Scientist: The target is the helix-turn-helix domain-containing protein from Paenibacillus, and the binder is a minibinder.
Target sequence: MNGTEFGAYLKQLRKRKGLTMMDVKDLCGISTPYMSQLETGYKGVLPSPEILRKLSAALGVTHIGMMIKAGHVTEDEVLTMRREHGIYD
Starting design: GKTMVERLVEKKVEEAKKMLENEDDEADYELGLSYPFIAALFDMLPGAVIRDDMSEEGKKKFEKDLKEAKKEFIKRVEELKKEKEKKNQ

Modelled complex:
Amino acid sequence: MNGTEFGAYLKQLRKRKGLTMMDVKDLCGISTPYMSQLETGYKGVLPSPEILRKLSAALGVTHIGMMIKAGHVTEDEVLTMRREHGIYD
Amino acid sequence: GKTMVERLVEKKVEEAKKMLENEDDEADYELGLSYPFIAALFDMLPGAVIRDDMSEEGKKKFEKDLKEAKKEFIKRVEELKKEKEKKNQ
Repeated sequence: MNGTEFGAYLKQLRKRKGLTMMDVKDLCGISTPYMSQLETGYKGVLPSPEILRKLSAALGVTHIGMMIKAGHVTEDEVLTMRREHGIYD
Repeated sequence: GKTMVERLVEKKVEEAKKMLENEDDEADYELGLSYPFIAALFDMLPGAVIRDDMSEEGKKKFEKDLKEAKKEFIKRVEELKKEKEKKNQ
């Protein structure tokens, strides 16, 4: 998922929960200018795993799920790592 | 055969190599350095991937593997940066 597609995904999640960008700032500390940049895909820079942890908590999705959406890892990679280390999935 | 953690390191090193070869990577440094975000991924993966149904031995091995993966990623990216600097001199 490219930065523009990821940004649209974030906007959809925020809007589905009825949150403004100010509500997101109040929940997890991400500034409204930065949230706007993320939602529009400005310069295509992906958010850090820590920013994704904050966003996932505010937007009601899992941290690992959002990291997969942002392209940090694939679902297959996660499932394989779990299997190799003793997790059945 | 290589483990998924080892394959993930190789994949992330290749992504970093592409970023270092692309002039747009210099423009992205202002919002965050892409390869430091990748290094931070290895720090966040244990907490995001580990499940309660893993054995304690599996959890410890996974945490150790990711810690070593971060070190290997950083080492290999630093080597790429040195090669690029020499080529540009």
Every structure and binding effect we discuss is computed, not measured. The first mutant carries L8A + L31A, in helices 1 and 2 of the binder. How does it do against the starting design?

Colleague: It is a much poorer predicted binder, so the starting design remains the current lead. Before the edits, binder L31 packs against target V45, while L8 only grazes E77 and M81. Afterwards the model finds no docking it can trust, so there are no new contacts to read. A plausible reason is that alanine is too small to replace leucine's greasy surface, but the pair can't be split.

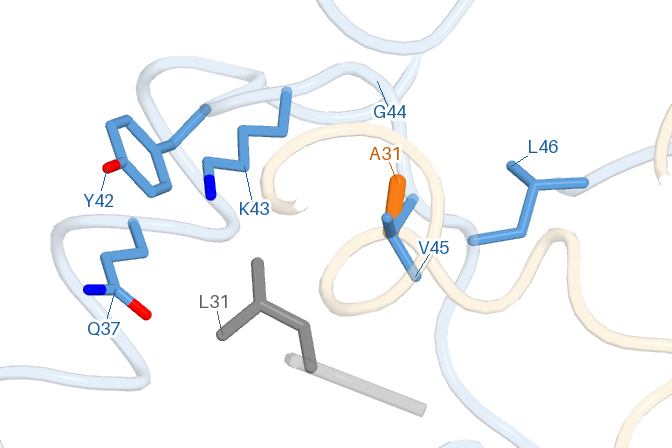
Close-up of L31A laid onto the earlier design's pose, with the old side chain gray, the new one orange and target residues Q37, Y42, K43, G44, V45 and L46 blue. The close-ups each come from a single predicted structure, whose polar contacts are dashed; the discussion ignores those that don't recur across predictions.

Scientist: Now K11V + A48M + F62Y, one edit in each of the binder's three helices. What happens?

Colleague: Computed binding goes down sharply, and none of the three is kept. In the current lead, K11 forms a salt bridge with target E77, A48 sits against I64, and F62 lies against M81 and H85. The mutant has no reliable docked pose. Valine has no charge to pair with E77, which may contribute, but the blame can't be assigned to any one edit.

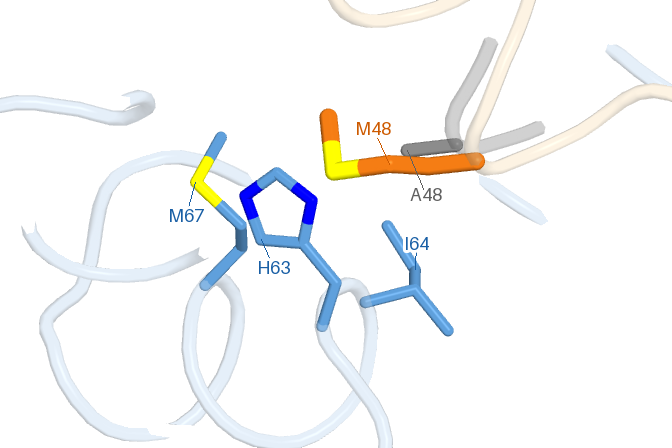
Close-up of A48M, with target residues H63, I64 and M67.

Scientist: Take L31F alone, then. Helix 2 swaps a leucine for a larger aromatic side chain. Does it matter?

Colleague: The modelled interaction is essentially unchanged, and L31 stays in the lead. F31 loses the leucine's contact with target V45 and finds no lasting partner. Elsewhere, binder M54 picks up G86 while L41 lets go of P49. Perhaps those small shifts offset each other; the contacts don't settle it.

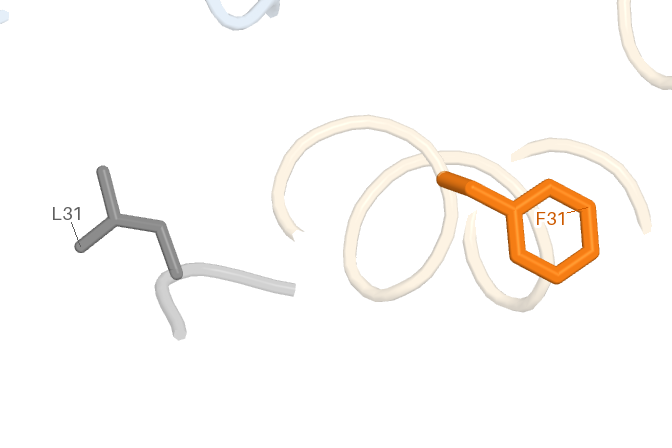
Close-up of L31F, with the old binder laid onto the new pose and no target residue close enough to be drawn.

Scientist: What about V49T + M54L + F62Y, which touches helix 2, the loop after it, and helix 3?

Colleague: That combination is expected to hurt badly, so the lead doesn't move. V49 starts out against target V78 and R82, with its backbone hydrogen-bonded to R82; M54 rests on H85 and I87, and F62 on M81 and H85. No dependable pose survives to show what replaces them. Threonine and tyrosine both add a hydroxyl beside greasy target side chains, which may be part of the trouble.

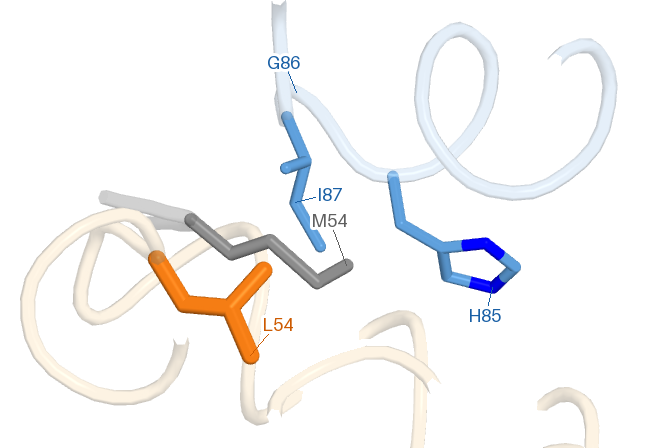
Close-up of M54L, with target residues H85, G86 and I87.

Scientist: Next is A40G + L41Q + V49L, all in helix 2. How does this mutant compare?

Colleague: It is a poorer predicted binder, though not a collapse, and the lead is again unchanged. Q41 keeps L41's contacts with target P49 and H72 and adds a hydrogen bond to H72. L49 keeps the backbone hydrogen bond to R82 and touches I64, V78 and M81, but no longer packs on R82's side chain. G40 loses only a faint touch on P49. These contacts look about as full as before, so they don't explain the drop.

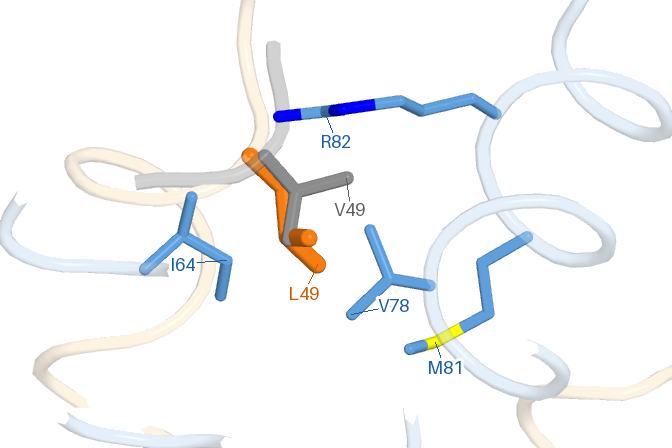
Close-up of V49L, with target residues I64, V78, M81 and R82.

Scientist: Consider F37N by itself. F37 is in helix 2, against target P47 and S48. What does a small polar side chain do there?

Colleague: Computed binding goes up, and with a single edit the gain belongs to F37N. It becomes part of the current lead. N37 still sits against S48 but gives up P47, so contact alone doesn't account for the result. One inference is that a polar side chain suits the neighbourhood of S48 better than a bulky aromatic.

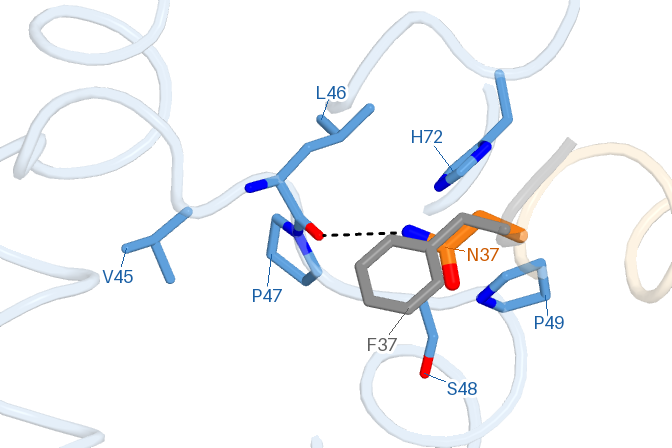
Close-up of F37N, with target residues V45, L46, P47, S48, P49 and H72.

Scientist: On that lead, try M4A + K12H in helix 1 and E26D in helix 2.

Colleague: The modelled interaction gets weaker, and all three are dropped. A4 still packs on target T80 and M81 and keeps its backbone hydrogen bond to E84, but it loses M4's contact with E77. H12 still hydrogen-bonds to the backbone of H72, and position 26 has no lasting contact either way. The shorter side chain at 4 may cost some packing, though the edits aren't separated.

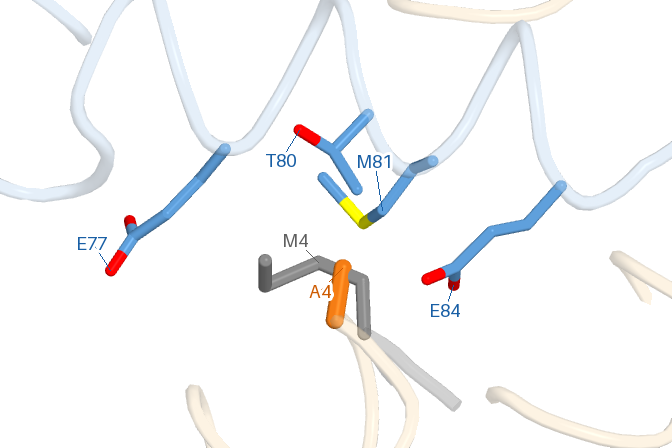
Close-up of M4A, with target residues E77, T80, M81 and E84.

Scientist: S34T + L41A + A48L is another helix 2 set. One side chain shrinks and two grow. What is the outcome?

Colleague: This one is a better predicted binder, and all three edits enter the lead. L48 reaches target H63, I64 and M67, where A48 met only I64, and its backbone now hydrogen-bonds to R82. T34 gains L46, while A41 keeps H72 but gives up P49. Nearby, K12 gains a hydrogen bond to the backbone of G71, N37 touches P47 again and I38 meets L46; V49 loses I64. Leucine's extra greasy surface probably helps at 48, but the trio shares the credit.

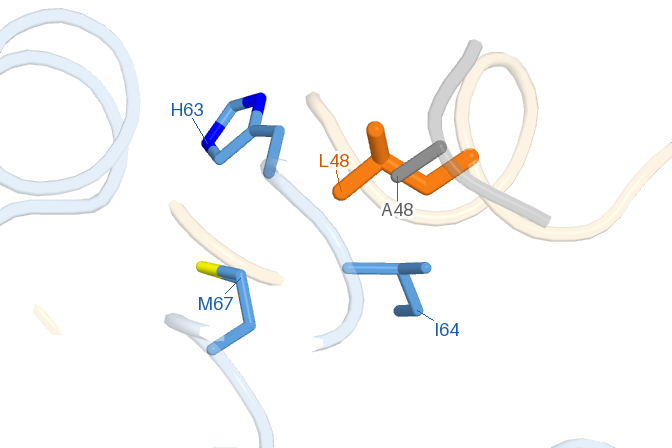
Close-up of A48L, with target residues H63, I64 and M67.

Scientist: With alanine now at 41, how about A41E + R51K? The second edit is in the loop after helix 2.

Colleague: It is expected to hurt a great deal, so A41 and R51 stay. E41 still packs on target H72 and even adds a hydrogen bond to it. K51 keeps a positive charge near the like-charged R82 and also touches I87. Meanwhile K12 loses G71's backbone, T34 loses L46 and N37 loses P47. A larger, charged side chain at 41 may disturb its surroundings, though R51K can't be ruled out.

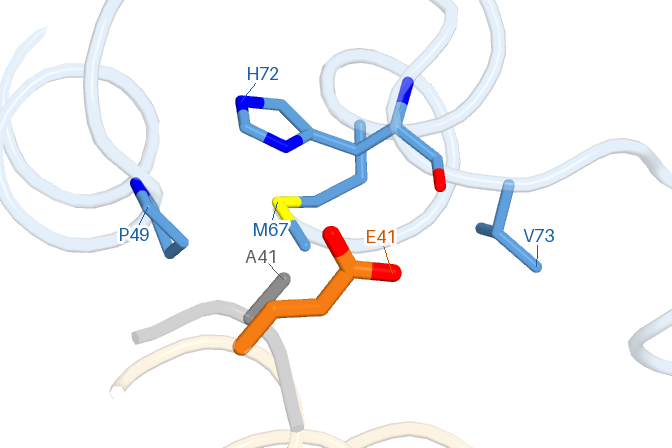
Close-up of A41E, with target residues P49, M67, H72 and V73.

Scientist: Then E30I + F62L, in helices 2 and 3. E30 only brushes target K43. Is the trade to a greasy side chain worthwhile?

Colleague: Computed binding goes up, and the lead takes on both edits. I30 packs on K43 and V45, while L62 holds the same two partners as F62, M81 and H85. I38 loses L46 and V49 loses its packing on R82. Isoleucine's greasy match with V45 is a likely contributor, but the two edits were made together.

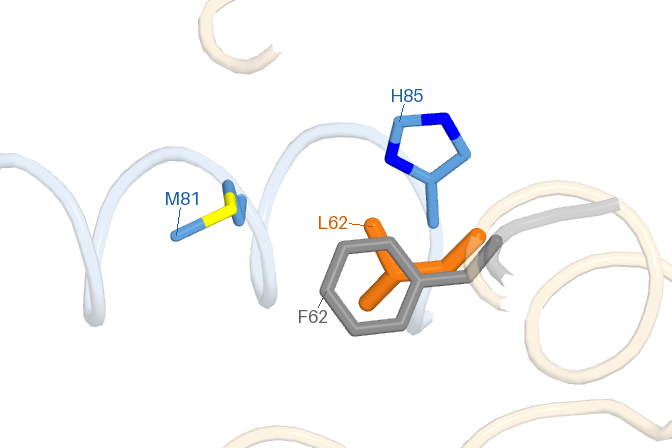
Close-up of F62L, with target residues M81 and H85.

Scientist: E26K + L48T + V49R + D65Y changes three positions in helix 2 and one in helix 3. What do the predictions say?

Colleague: They show a much weaker modelled interaction, and nothing is carried over. In the lead, E26 forms a salt bridge with target K43, L48 covers H63, I64 and M67, and V49 packs on V78 and M81. L48 and V49 also hydrogen-bond to R82 through their backbones, while D65 barely meets H85. The mutant has no trustworthy pose. E26K and V49R each set a positive charge near a positive target residue, a likely source of repulsion.

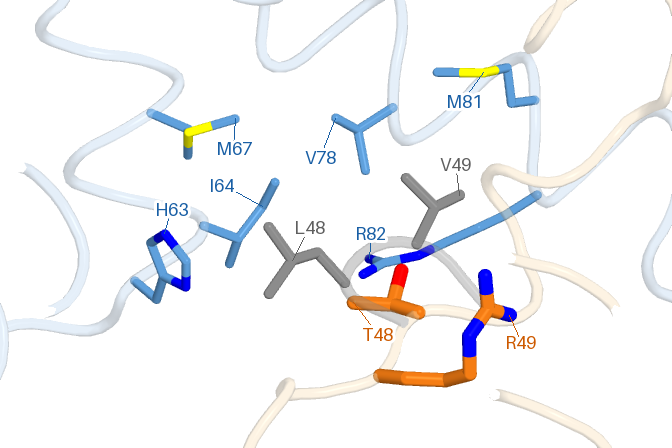
Close-up of L48T and V49R laid onto the earlier design's pose, with target residues H63, I64, M67, V78, M81 and R82.

Scientist: Here M4A and E26D return, now with G1S and K11R: G1S + M4A + K11R + E26D. Does the set fare differently?

Colleague: It does: this is a better predicted binder, and all four edits join the lead. A4 keeps every partner M4 had: target E77, T80, M81 and the backbone hydrogen bond to E84. R11 preserves the salt bridge with E77, and D26 preserves the one with K43 while also packing on it. S1 touches nothing, L8 gains E77, and K12 loses its hydrogen bond to H72's backbone. Keeping both charge pairs fits the result, but doesn't show which edit helps.

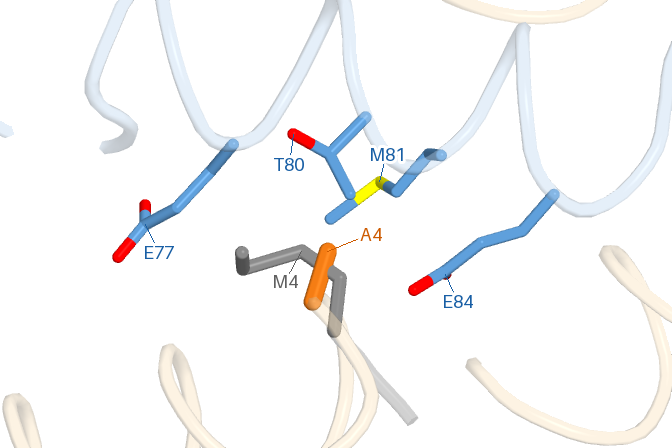
Close-up of M4A, with target residues E77, T80, M81 and E84.

Scientist: What about T34N + L62Y, in helices 2 and 3?

Colleague: The modelled interaction gets weaker, so T34 and L62 remain. N34 actually gains contacts, hydrogen-bonding to the backbones of target G44 and L46 and packing on V45 as well as L46. Y62 keeps M81 and H85, and L8 adds M81, but L33 loses V45. Tyrosine's polar hydroxyl may sit poorly beside M81; the contact list alone doesn't explain the loss.

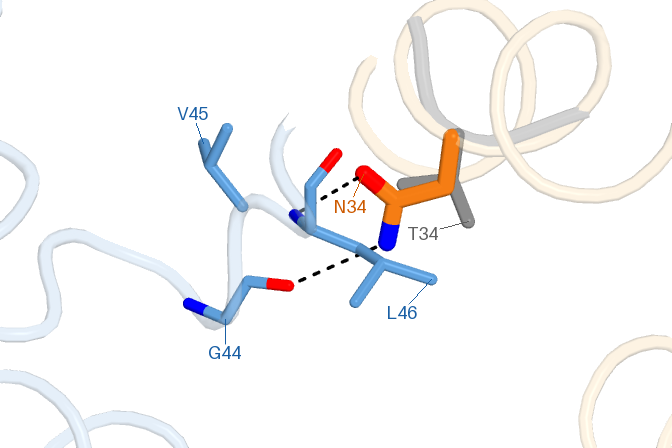
Close-up of T34N, with target residues G44, V45 and L46.

Scientist: And K12H + I38V, in helices 1 and 2?

Colleague: No real change in predicted binding, so neither edit is adopted. K12 hydrogen-bonds to the backbone of target G71, whereas H12 uses the backbone of H72; both pack on H72. V38 grazes L46 and H72 just as I38 does. R11 and T34 gain hydrogen bonds to the backbones of G71 and L46. Swapping one polar contact for a similar one may explain the flat result.

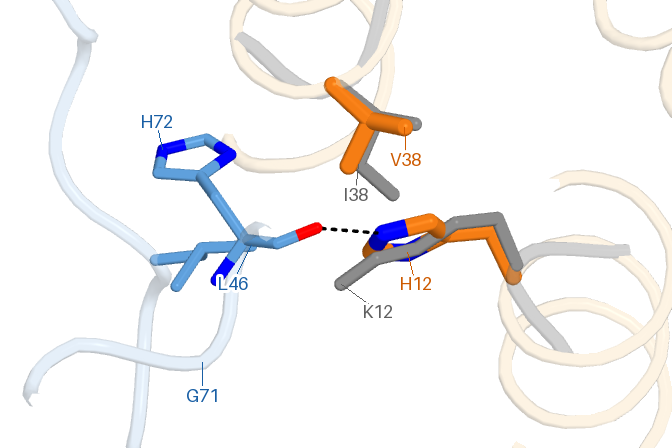
Close-up of K12H and I38V, with target residues L46, G71 and H72.

Scientist: E15G + D28I + R51T: the first two positions sit away from the target, and the third is beside target R82. Any effect?

Colleague: Computed binding stays about level, and the lead keeps its original residues. G15 and I28 still touch nothing on the target. T51 removes the like charge near R82 yet still packs on it, while D26 loses its packing on K43. Relief of repulsion might be expected to help, but no net benefit appears.

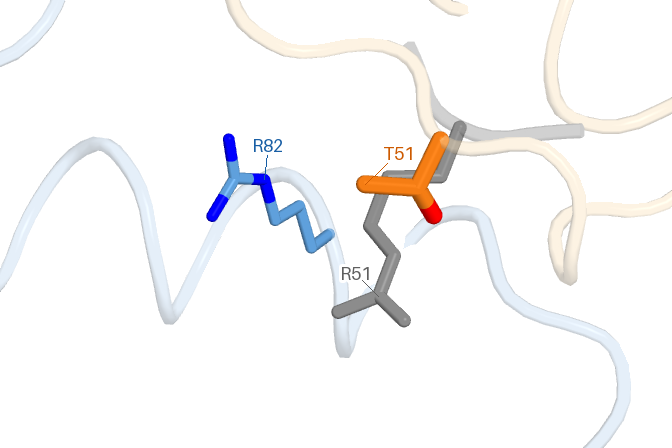
Close-up of R51T, with target residue R82.

Scientist: Now R11H + L33F + L48I, one edit in helix 1 and two in helix 2. How does that turn out?

Colleague: It is a far poorer predicted binder, and none of it is kept. H11 merely grazes target E77 in place of R11's salt bridge, and F33 loses L33's contact with V45. I48 still covers H63, I64 and M67, but its backbone no longer bonds to R82. Losing the firm charge pair with E77 is a reasonable suspect, shared with the other two changes.

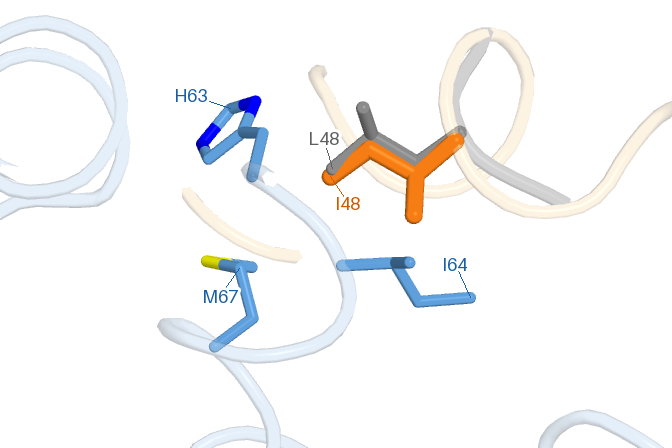
Close-up of L48I, with target residues H63, I64 and M67.

Scientist: So which design stands as the overall best?

Colleague: The lead formed by G1S + M4A + K11R + E26D, on top of F37N, S34T + L41A + A48L and E30I + F62L. It is a far better predicted binder than the starting design.
Final design: SKTAVERLVERKVEEAKKMLENEDDDADYILGLTYPNIAAAFDMLPGLVIRDDMSEEGKKKLEKDLKEAKKEFIKRVEELKKEKEKKNQ

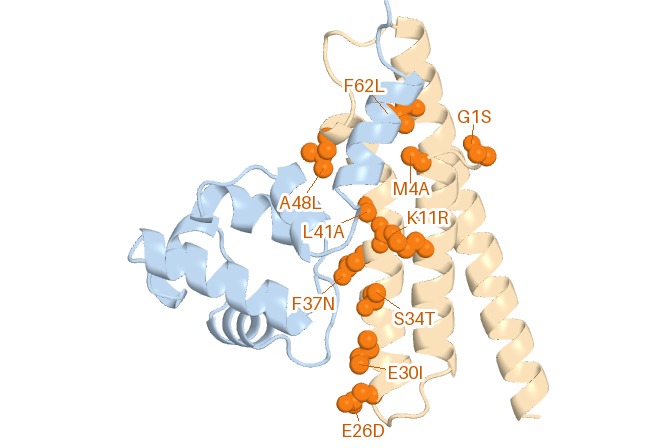
The whole final complex, with the target pale blue, the binder pale orange and the side chains that differ from the start shown as orange spheres.

Scientist: What does this target want from a binder?

Colleague: The predictions favor a greasy helix 2 flanked by well-placed charges. Position 48 does best with leucine over target H63, I64 and M67; methionine, threonine and isoleucine appear only in mutants that fare much worse. Keep valine at 49, against V78 and M81, since every set that changes it does worse. Aliphatic side chains at 30 and 33 suit V45.

For charge, keep arginine or lysine at 11 to pair with E77, and an acid at 26 to pair with K43. Avoid a positive charge at 26.

Position 41, by H72, favors small alanine over glutamine or glutamate, and position 62, by M81 and H85, favors leucine, with tyrosine recurring in poorer mutants. Most of these lessons come from grouped edits, so they remain tentative. The clearest is asparagine over phenylalanine at 37, beside S48, because that edit was tested alone.